# Reading a nanobody interface on a STAS/SEC14 domain

The surface this nanobody covers is a helical patch on a STAS/SEC14 domain-containing protein from Bacteroidota, where charged side chains sit among aromatic and aliphatic ones. All structures and binding outcomes here are computed predictions, and none comes from an assay.

Target sequence: MKTVFEEDYLICHFDEESKVLHHIWKDKAKGDNFRKGLLKVYDTYIALKKDHPGLHWLADTRKLSVLPLADQQWLDDTWNELLFVQAGVKTHAVIIGDDAFAKYAMEKFKNTMNKRYASQQIKLETFVDEREAYDWFKKLNREG

Starting nanobody: EVQLVESGGGLVQAGGSLRLSCVASGIDDDDAFIAWYRQPPGNERDWVATIILISRQLADSVKGRFTVSRDNAKNTLYLQMNSLEPEDTATYYCWDLLDSIWGQGTLVTVSS

Predicted starting complex, target first:
Amino acid sequence: MKTVFEEDYLICHFDEESKVLHHIWKDKAKGDNFRKGLLKVYDTYIALKKDHPGLHWLADTRKLSVLPLADQQWLDDTWNELLFVQAGVKTHAVIIGDDAFAKYAMEKFKNTMNKRYASQQIKLETFVDEREAYDWFKKLNREG
Amino acid sequence: EVQLVESGGGLVQAGGSLRLSCVASGIDDDDAFIAWYRQPPGNERDWVATIILISRQLADSVKGRFTVSRDNAKNTLYLQMNSLEPEDTATYYCWDLLDSIWGQGTLVTVSS
Repeated sequence: MKTVFEEDYLICHFDEESKVLHHIWKDKAKGDNFRKGLLKVYDTYIALKKDHPGLHWLADTRKLSVLPLADQQWLDDTWNELLFVQAGVKTHAVIIGDDAFAKYAMEKFKNTMNKRYASQQIKLETFVDEREAYDWFKKLNREG
Repeated sequence: EVQLVESGGGLVQAGGSLRLSCVASGIDDDDAFIAWYRQPPGNERDWVATIILISRQLADSVKGRFTVSRDNAKNTLYLQMNSLEPEDTATYYCWDLLDSIWGQGTLVTVSS
């Protein structure tokens, strides 16, 4: 696992063995640095994808605070198209907090995205810990 | 405040070329994340190209004919359009991915 960049609000790793681009939100992720952080991870994904087909996307959101409504709308209107259509991410995991609200909100998001982007054949899953996410990616690598 | 101004549109014969410009103001060089979209007459806006820091992405319909570039010294992004076809007729917009701001658009008409 290699750190590819780090900010006060976000660290991004590349795990070549598992084929995972893994970003981790820090508790300072607020305001403009949320969108900029995602776009930097996107830029890194595009750079790595050319040499690593099947590159997986992992987001650890456990320290990410509740987003303002404008950022939630930006995710829906701009980010999801950028990610699943333009970048062509096929396999995406999110690590969430182990509380009932986080689980409910993320399960609804997962089902909506898998349905909305069914033609892109995406697989989006949520987990409460990092080990489960990496076990899932290792399974996908064996099947691919 | 982010403002985007497109230019370079016009009438061109099929097979011809145009270069569109998107001049951005209120953006730092490190924060310029811009996409090009186009809206054919009577249709929705379609994605054409995206420029992020290093990466350049093009829609399949324009790959090999269009390229994107930026000049950070002029805070300007370019869409180079070659081998134009009548189906490329549209109003072309630049879009700021960070602040969700559209430019005013520039019309490209490709005649047979």

Numbering is sequential along each chain, without an antibody scheme. Initially, the binder's CDR1 meets target Lys36 and Leu39, CDR2 covers target Tyr42, Asp43 and Ile46, and CDR3 reaches target Arg35 and Trp74. Each mutant is compared with the parent sequence, meaning the best design up to that point.

## 1. D31E/L98H

If the binder takes on D31E/L98H, its engagement with the target is predicted to be impaired. Binder Glu31 keeps the aspartate's salt bridge to target Lys36. His98 in CDR3 retains leucine's contacts, adding one with target Leu39 and a hydrogen bond to target Asp32. These contacts don't explain the loss, and the starting design stays.

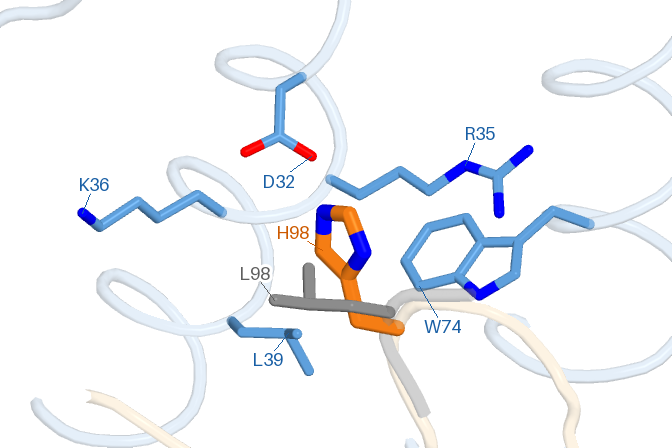
L98H, with the old side chain gray, the new one orange, and target Asp32, Arg35, Lys36, Leu39 and Trp74 blue. Only one of the repeated predictions is pictured each time, with dashes for its possible hydrogen bonds; only those that persist from model to model count as bonds in the text.

## 2. L53P/Q57L

If L53P/Q57L is introduced, the computed verdict is a large improvement. In CDR2, Leu53 only grazes the target, as does its replacement. Binder Leu57 gives up glutamine's hydrogen bond to the target Gln86 backbone but stays against target Ile46. Binder Ile54 and Leu97 also settle against target Asp43 and Leu82, respectively.

Leucine may suit its nonpolar neighbor better, and proline may stiffen the loop, but their effects can't be separated. Both swaps enter the parent sequence.

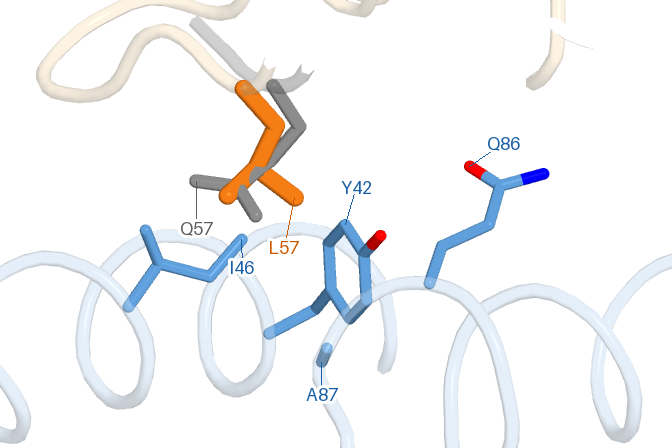
Q57L beside target Tyr42, Ile46, Gln86 and Ala87.

## 3. S55P/S100H

Compared with the parent sequence, the binder carrying S55P/S100H shows a large loss of predicted affinity. Binder Ser55 hydrogen-bonds to target Asp43 and the backbone of Ala47, while binder Ser100 only brushes target Arg35 and Trp74. The mutant can't be placed reliably, so its contacts are unknown. Proline lacks a backbone NH, which could disrupt CDR2's hold on target Asp43. Neither swap is kept.

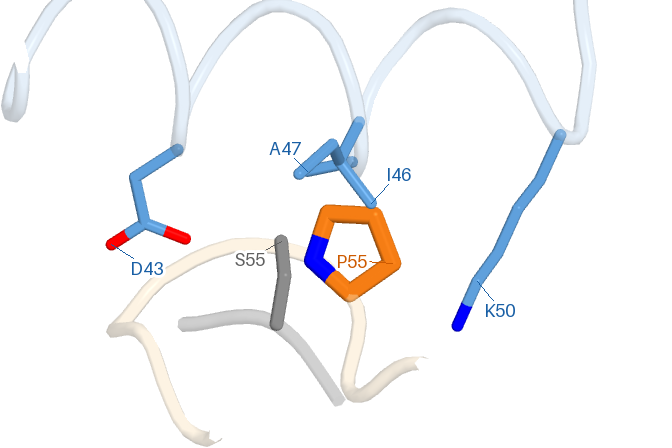
S55P laid onto the earlier design's pose, near target Asp43, Ile46 and Ala47.

## 4. F33V/S55N

The binder bearing F33V/S55N is expected to engage the target far less tightly than the parent sequence does, and is dropped. No dependable binding geometry emerges. Valine may be too short to replace CDR1's Phe33 against target Leu39, and asparagine may crowd the spot where binder Ser55 meets the helix.

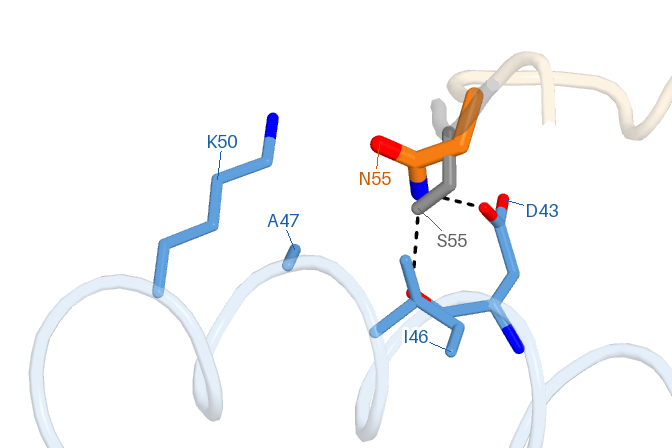
S55N with target Asp43, Ile46, Ala47 and Lys50.

## 5. D31Y/I52E

With D31Y/I52E, modelled engagement is severely impaired. Binder Tyr31 trades the salt bridge to target Lys36 for a hydrogen bond to target Lys40. Binder Glu52 lies against target Tyr42 and Asp43 as isoleucine does, but now brings one carboxylate near another. Binder Leu57 also shifts from target Ile46 to Gln86. Charge repulsion and the missing salt bridge are both plausible causes, and the parent sequence stands.

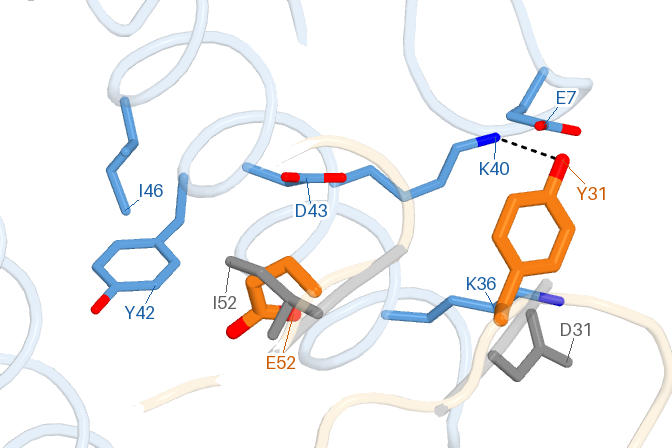
D31Y/I52E among target Lys36, Lys40, Tyr42 and Asp43.

## 6. S55R/L57F

Introduce S55R/L57F and the predicted verdict is a large impairment. In the parent sequence, which is retained, Ser55 and Leu57 both rest against target Ile46. The mutant has no trustworthy placement to inspect, though these bulkier side chains might keep CDR2 from approaching the helix.

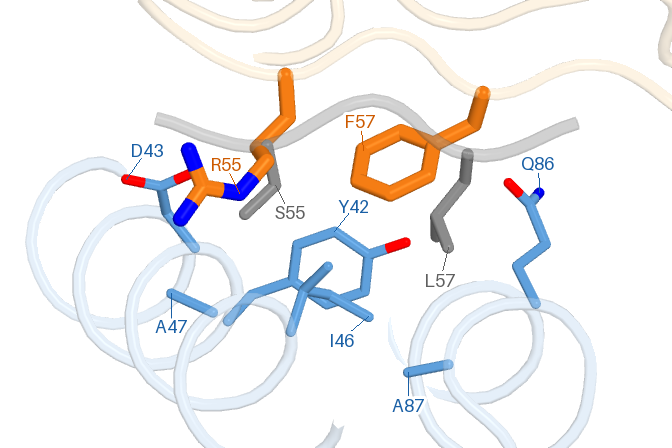
S55R/L57F near target Asp43, Ile46, Ala47 and Gln86.

## 7. I52R/L98W

Relative to the parent sequence, I52R/L98W shows a steep drop in computed affinity. Locally it looks attractive: binder Arg52 forms a salt bridge with target Asp43, and binder Trp98 adds contact with target Asp32 and a backbone hydrogen bond to target Trp74. However, binder Asp31 loses target Lys36, and binder Trp47 loses its hydrogen bond to target Gln86. Accommodating the larger residues may cost more elsewhere than it gains, and both are discarded.

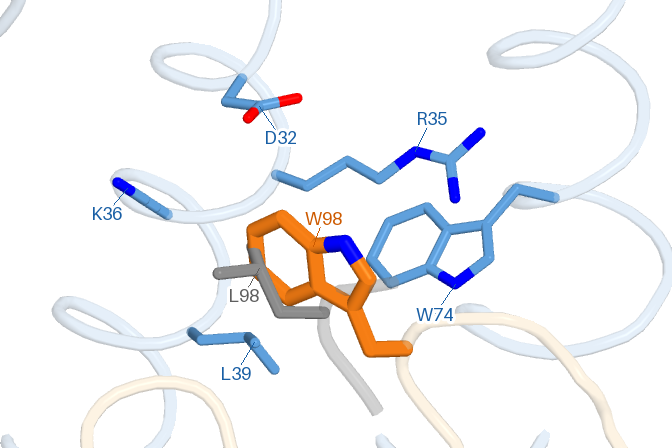
L98W with target Asp32, Arg35, Lys36, Leu39 and Trp74.

## 8. R56T/S100E

The binder bearing R56T/S100E is predicted to engage the target more tightly than the parent sequence does. Where serine hardly reaches the surface, CDR3's Glu100 forms a salt bridge with target Arg35, leans on target Trp74 and hydrogen-bonds to target Thr78. Binder Thr56 skims target Ile46, replacing an arginine with no consistent contact, while binder Thr50 loses its hydrogen bond to target Gln86.

Glutamate's length and charge appear to suit this site, although neither swap is tested alone. Both are carried forward.

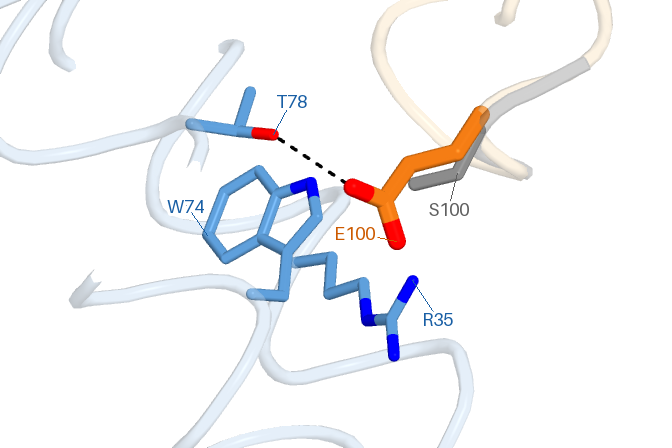
S100E beside target Arg35, Trp74 and Thr78.

## 9. F33L/L98A

If the binder takes on F33L/L98A, its engagement is expected to suffer badly. Binder Phe33 and Leu98 both cover target Leu39, with Leu98 also lying along target Arg35 and Lys36. Shrinking both probably strips away nonpolar contact, but the mutant's position is too uncertain to confirm that. The parent sequence is unchanged.

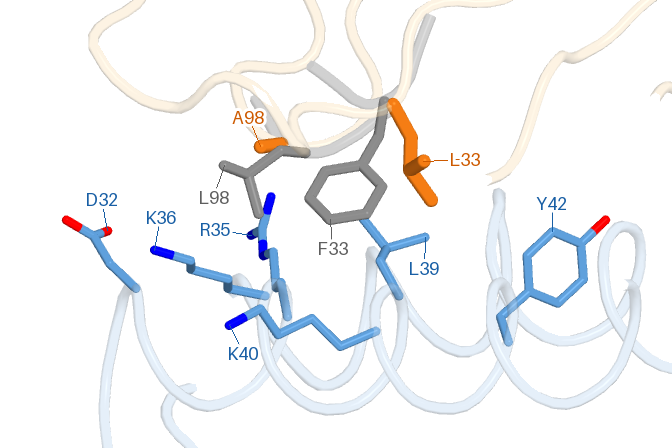
F33L/L98A laid onto the earlier design's pose, around target Arg35, Lys36, Leu39 and Lys40.

## 10. I52K/W95S

For I52K/W95S, the computed verdict is impairment. Binder Lys52 keeps isoleucine's neighbors and also reaches target Ile46, whereas Ser95 in CDR3 loses tryptophan's contact with target Thr78. Binder Asp31 loses its salt bridge too, and binder Ser55 slips off target Ile46. Either the added charge or the missing ring could be responsible, and neither swap is adopted.

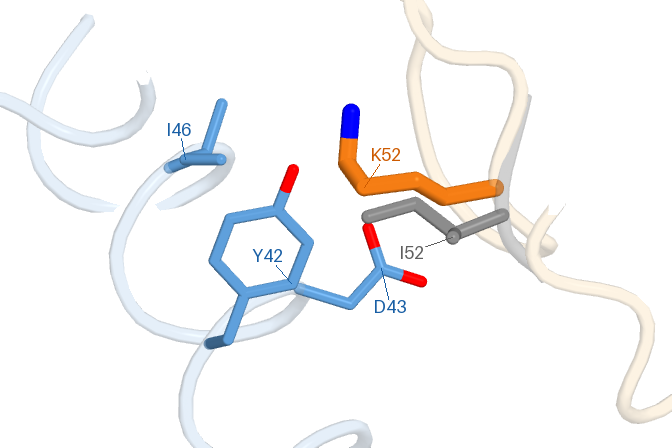
I52K with target Tyr42, Asp43 and Ile46.

## 11. I52K/E100S

Against the parent sequence, the binder carrying I52K/E100S shows a large loss of predicted affinity and is set aside. Binder Lys52 sits as in the previous mutant, while Ser100 gives up glutamate's hold on target Arg35, Trp74 and Thr78. Since both mutants share I52K, the deeper loss here suggests that binder Glu100 matters more than Trp95, at least in this background.

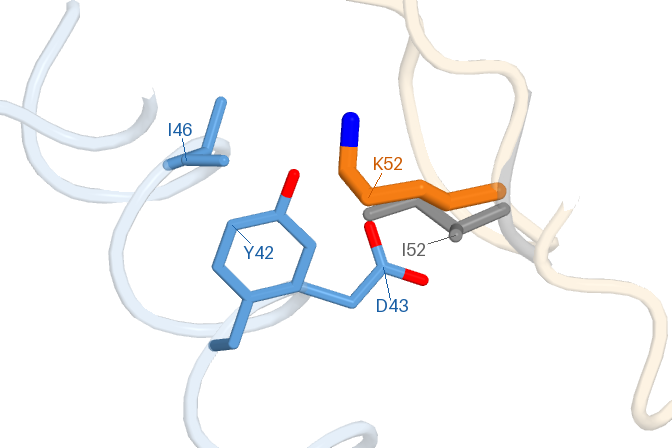
I52K in this mutant, beside target Tyr42, Asp43 and Ile46.

## 12. F33E/S55K

The binder bearing F33E/S55K is modelled as engaging far less tightly than the parent sequence, which stays in place. Lysine at binder position 55 might seem a natural partner for target Asp43, yet no reliable complex emerges. It may be too long for serine's niche, while glutamate is probably a poor substitute for binder Phe33 against the nonpolar target Leu39.

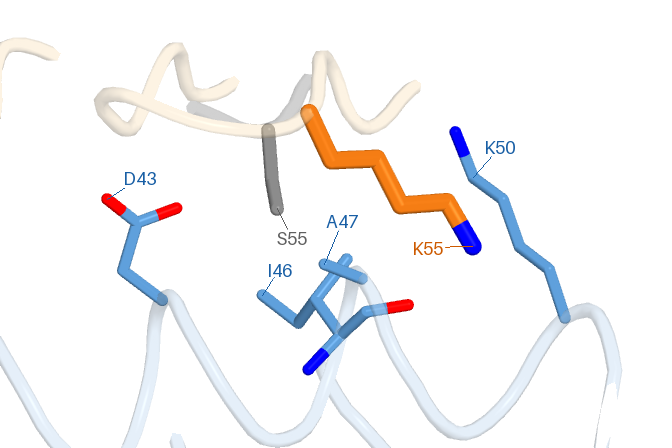
S55K laid onto the earlier design's pose, near target Asp43, Ala47 and Lys50.

## 13. I52L/S55A

If the binder takes on I52L/S55A, its engagement is predicted to be enhanced. Binder Leu52 preserves the contacts with target Tyr42 and Asp43. Binder Ala55 loses serine's side-chain hydrogen bonds but keeps its backbone bond to target Asp43 and nestles against target Ile46 and Ala47. This suggests that small size matters more here than the hydroxyl. Both swaps join the parent sequence, with the credit undivided.

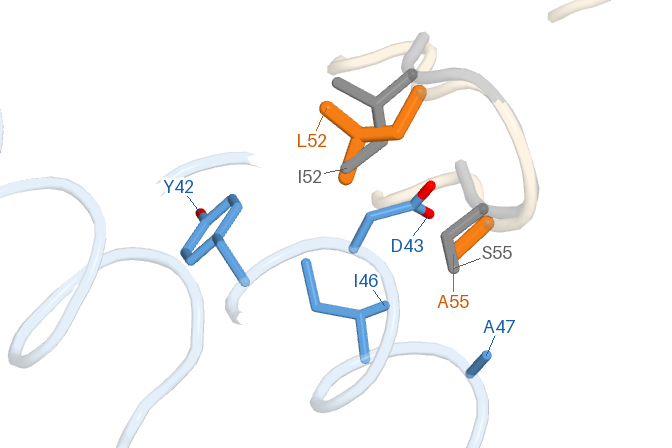
I52L/S55A with target Tyr42, Asp43, Ile46 and Ala47.

## 14. I54T/L98P

If I54T/L98P is introduced, the expected verdict is impairment. Binder Thr54 adds a hydrogen bond to target Asp43. Binder Pro98 keeps its backbone bond to target Arg35 and its contact with Leu39, but no longer lies along target Arg35 and Lys36. The salt bridges from binder Asp31 and Glu100 also disappear. Those losses may outweigh the new bond, and the mutant is dropped.

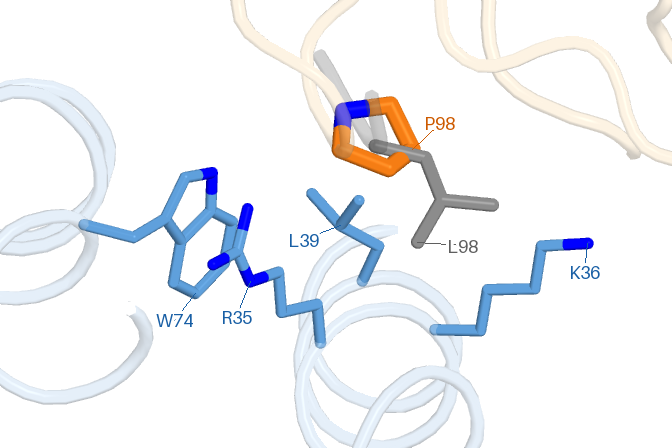
L98P near target Arg35, Lys36, Leu39 and Trp74.

## 15. T50V/L52P

Compared with the parent sequence, T50V/L52P shows a sharp fall in computed affinity. Binder Pro52 loses leucine's contact with target Tyr42, which binder Val50 now touches instead, and binder Trp47 loses its hydrogen bond to target Gln86. Proline may distort the start of CDR2, though valine could contribute. Neither is retained.

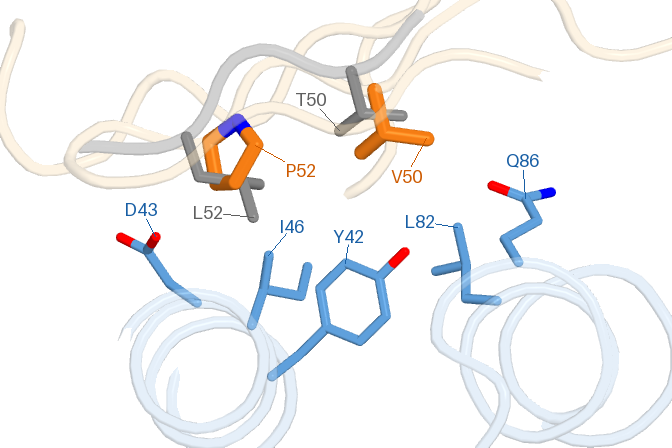
T50V/L52P among target Tyr42, Asp43, Ile46 and Gln86.

## 16. F33W/L52N

The binder bearing F33W/L52N is predicted to engage much less tightly than the parent sequence does. Binder Trp33 keeps phenylalanine's contacts, reaches target Lys36 and hydrogen-bonds to the target Leu39 backbone. Binder Asn52 still meets target Tyr42 and Asp43. The contacts alone don't account for the drop, though burying a polar amide in leucine's place may be costly. The parent sequence stays.

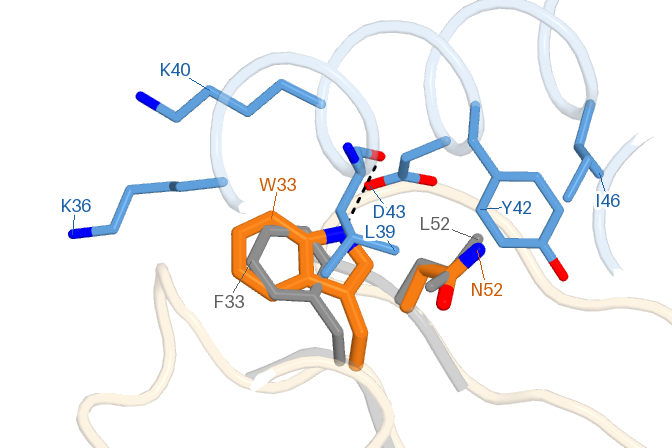
F33W/L52N with target Lys36, Leu39, Tyr42 and Asp43.

## What this target wants

The best design overall carries I52L/L53P/S55A/R56T/Q57L/S100E. Its interface is confidently modelled, and its predicted binding is far better than the starting design's.

Final sequence: EVQLVESGGGLVQAGGSLRLSCVASGIDDDDAFIAWYRQPPGNERDWVATILPIATLLADSVKGRFTVSRDNAKNTLYLQMNSLEPEDTATYYCWDLLDEIWGQGTLVTVSS

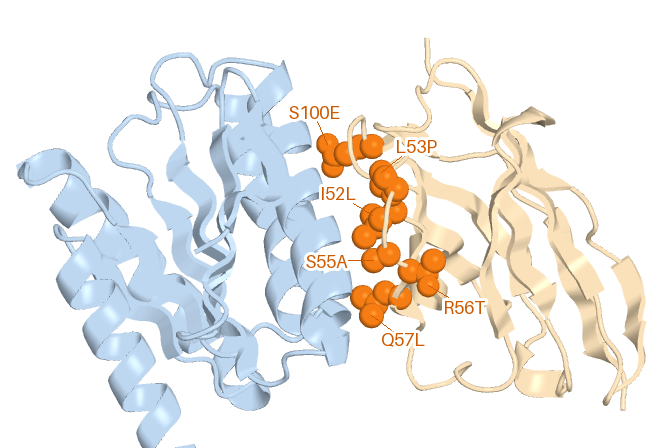
The final complex, with the target pale blue, the binder pale orange and side chains that differ from the start as orange spheres.

Because the swaps come in pairs, preferences at single positions remain inferences. In CDR2, the predictions favor leucine or isoleucine at 52 against target Tyr42, a small residue at 55, and leucine at 57 against target Ile46, accompanied by binder Pro53 and Thr56. The binder's backbone at 54 and 55 supplies the hydrogen bonds to target Asp43.

Elsewhere, they favor binder Phe33 and Leu98 over target Leu39, flanked by binder Asp31 and Glu100 pairing with target Lys36 and Arg35. Binder Trp95 and Leu97 cover target Thr78 and Leu82, while framework Tyr37 and Trp47 hydrogen-bond to target Gln86.

On the binder, the predictions argue against charged or polar residues or proline at 52, anything larger than serine at 55, and shrinking 33 and 98 together. They also disfavor gaining a local hydrogen bond at the expense of the flanking salt bridges.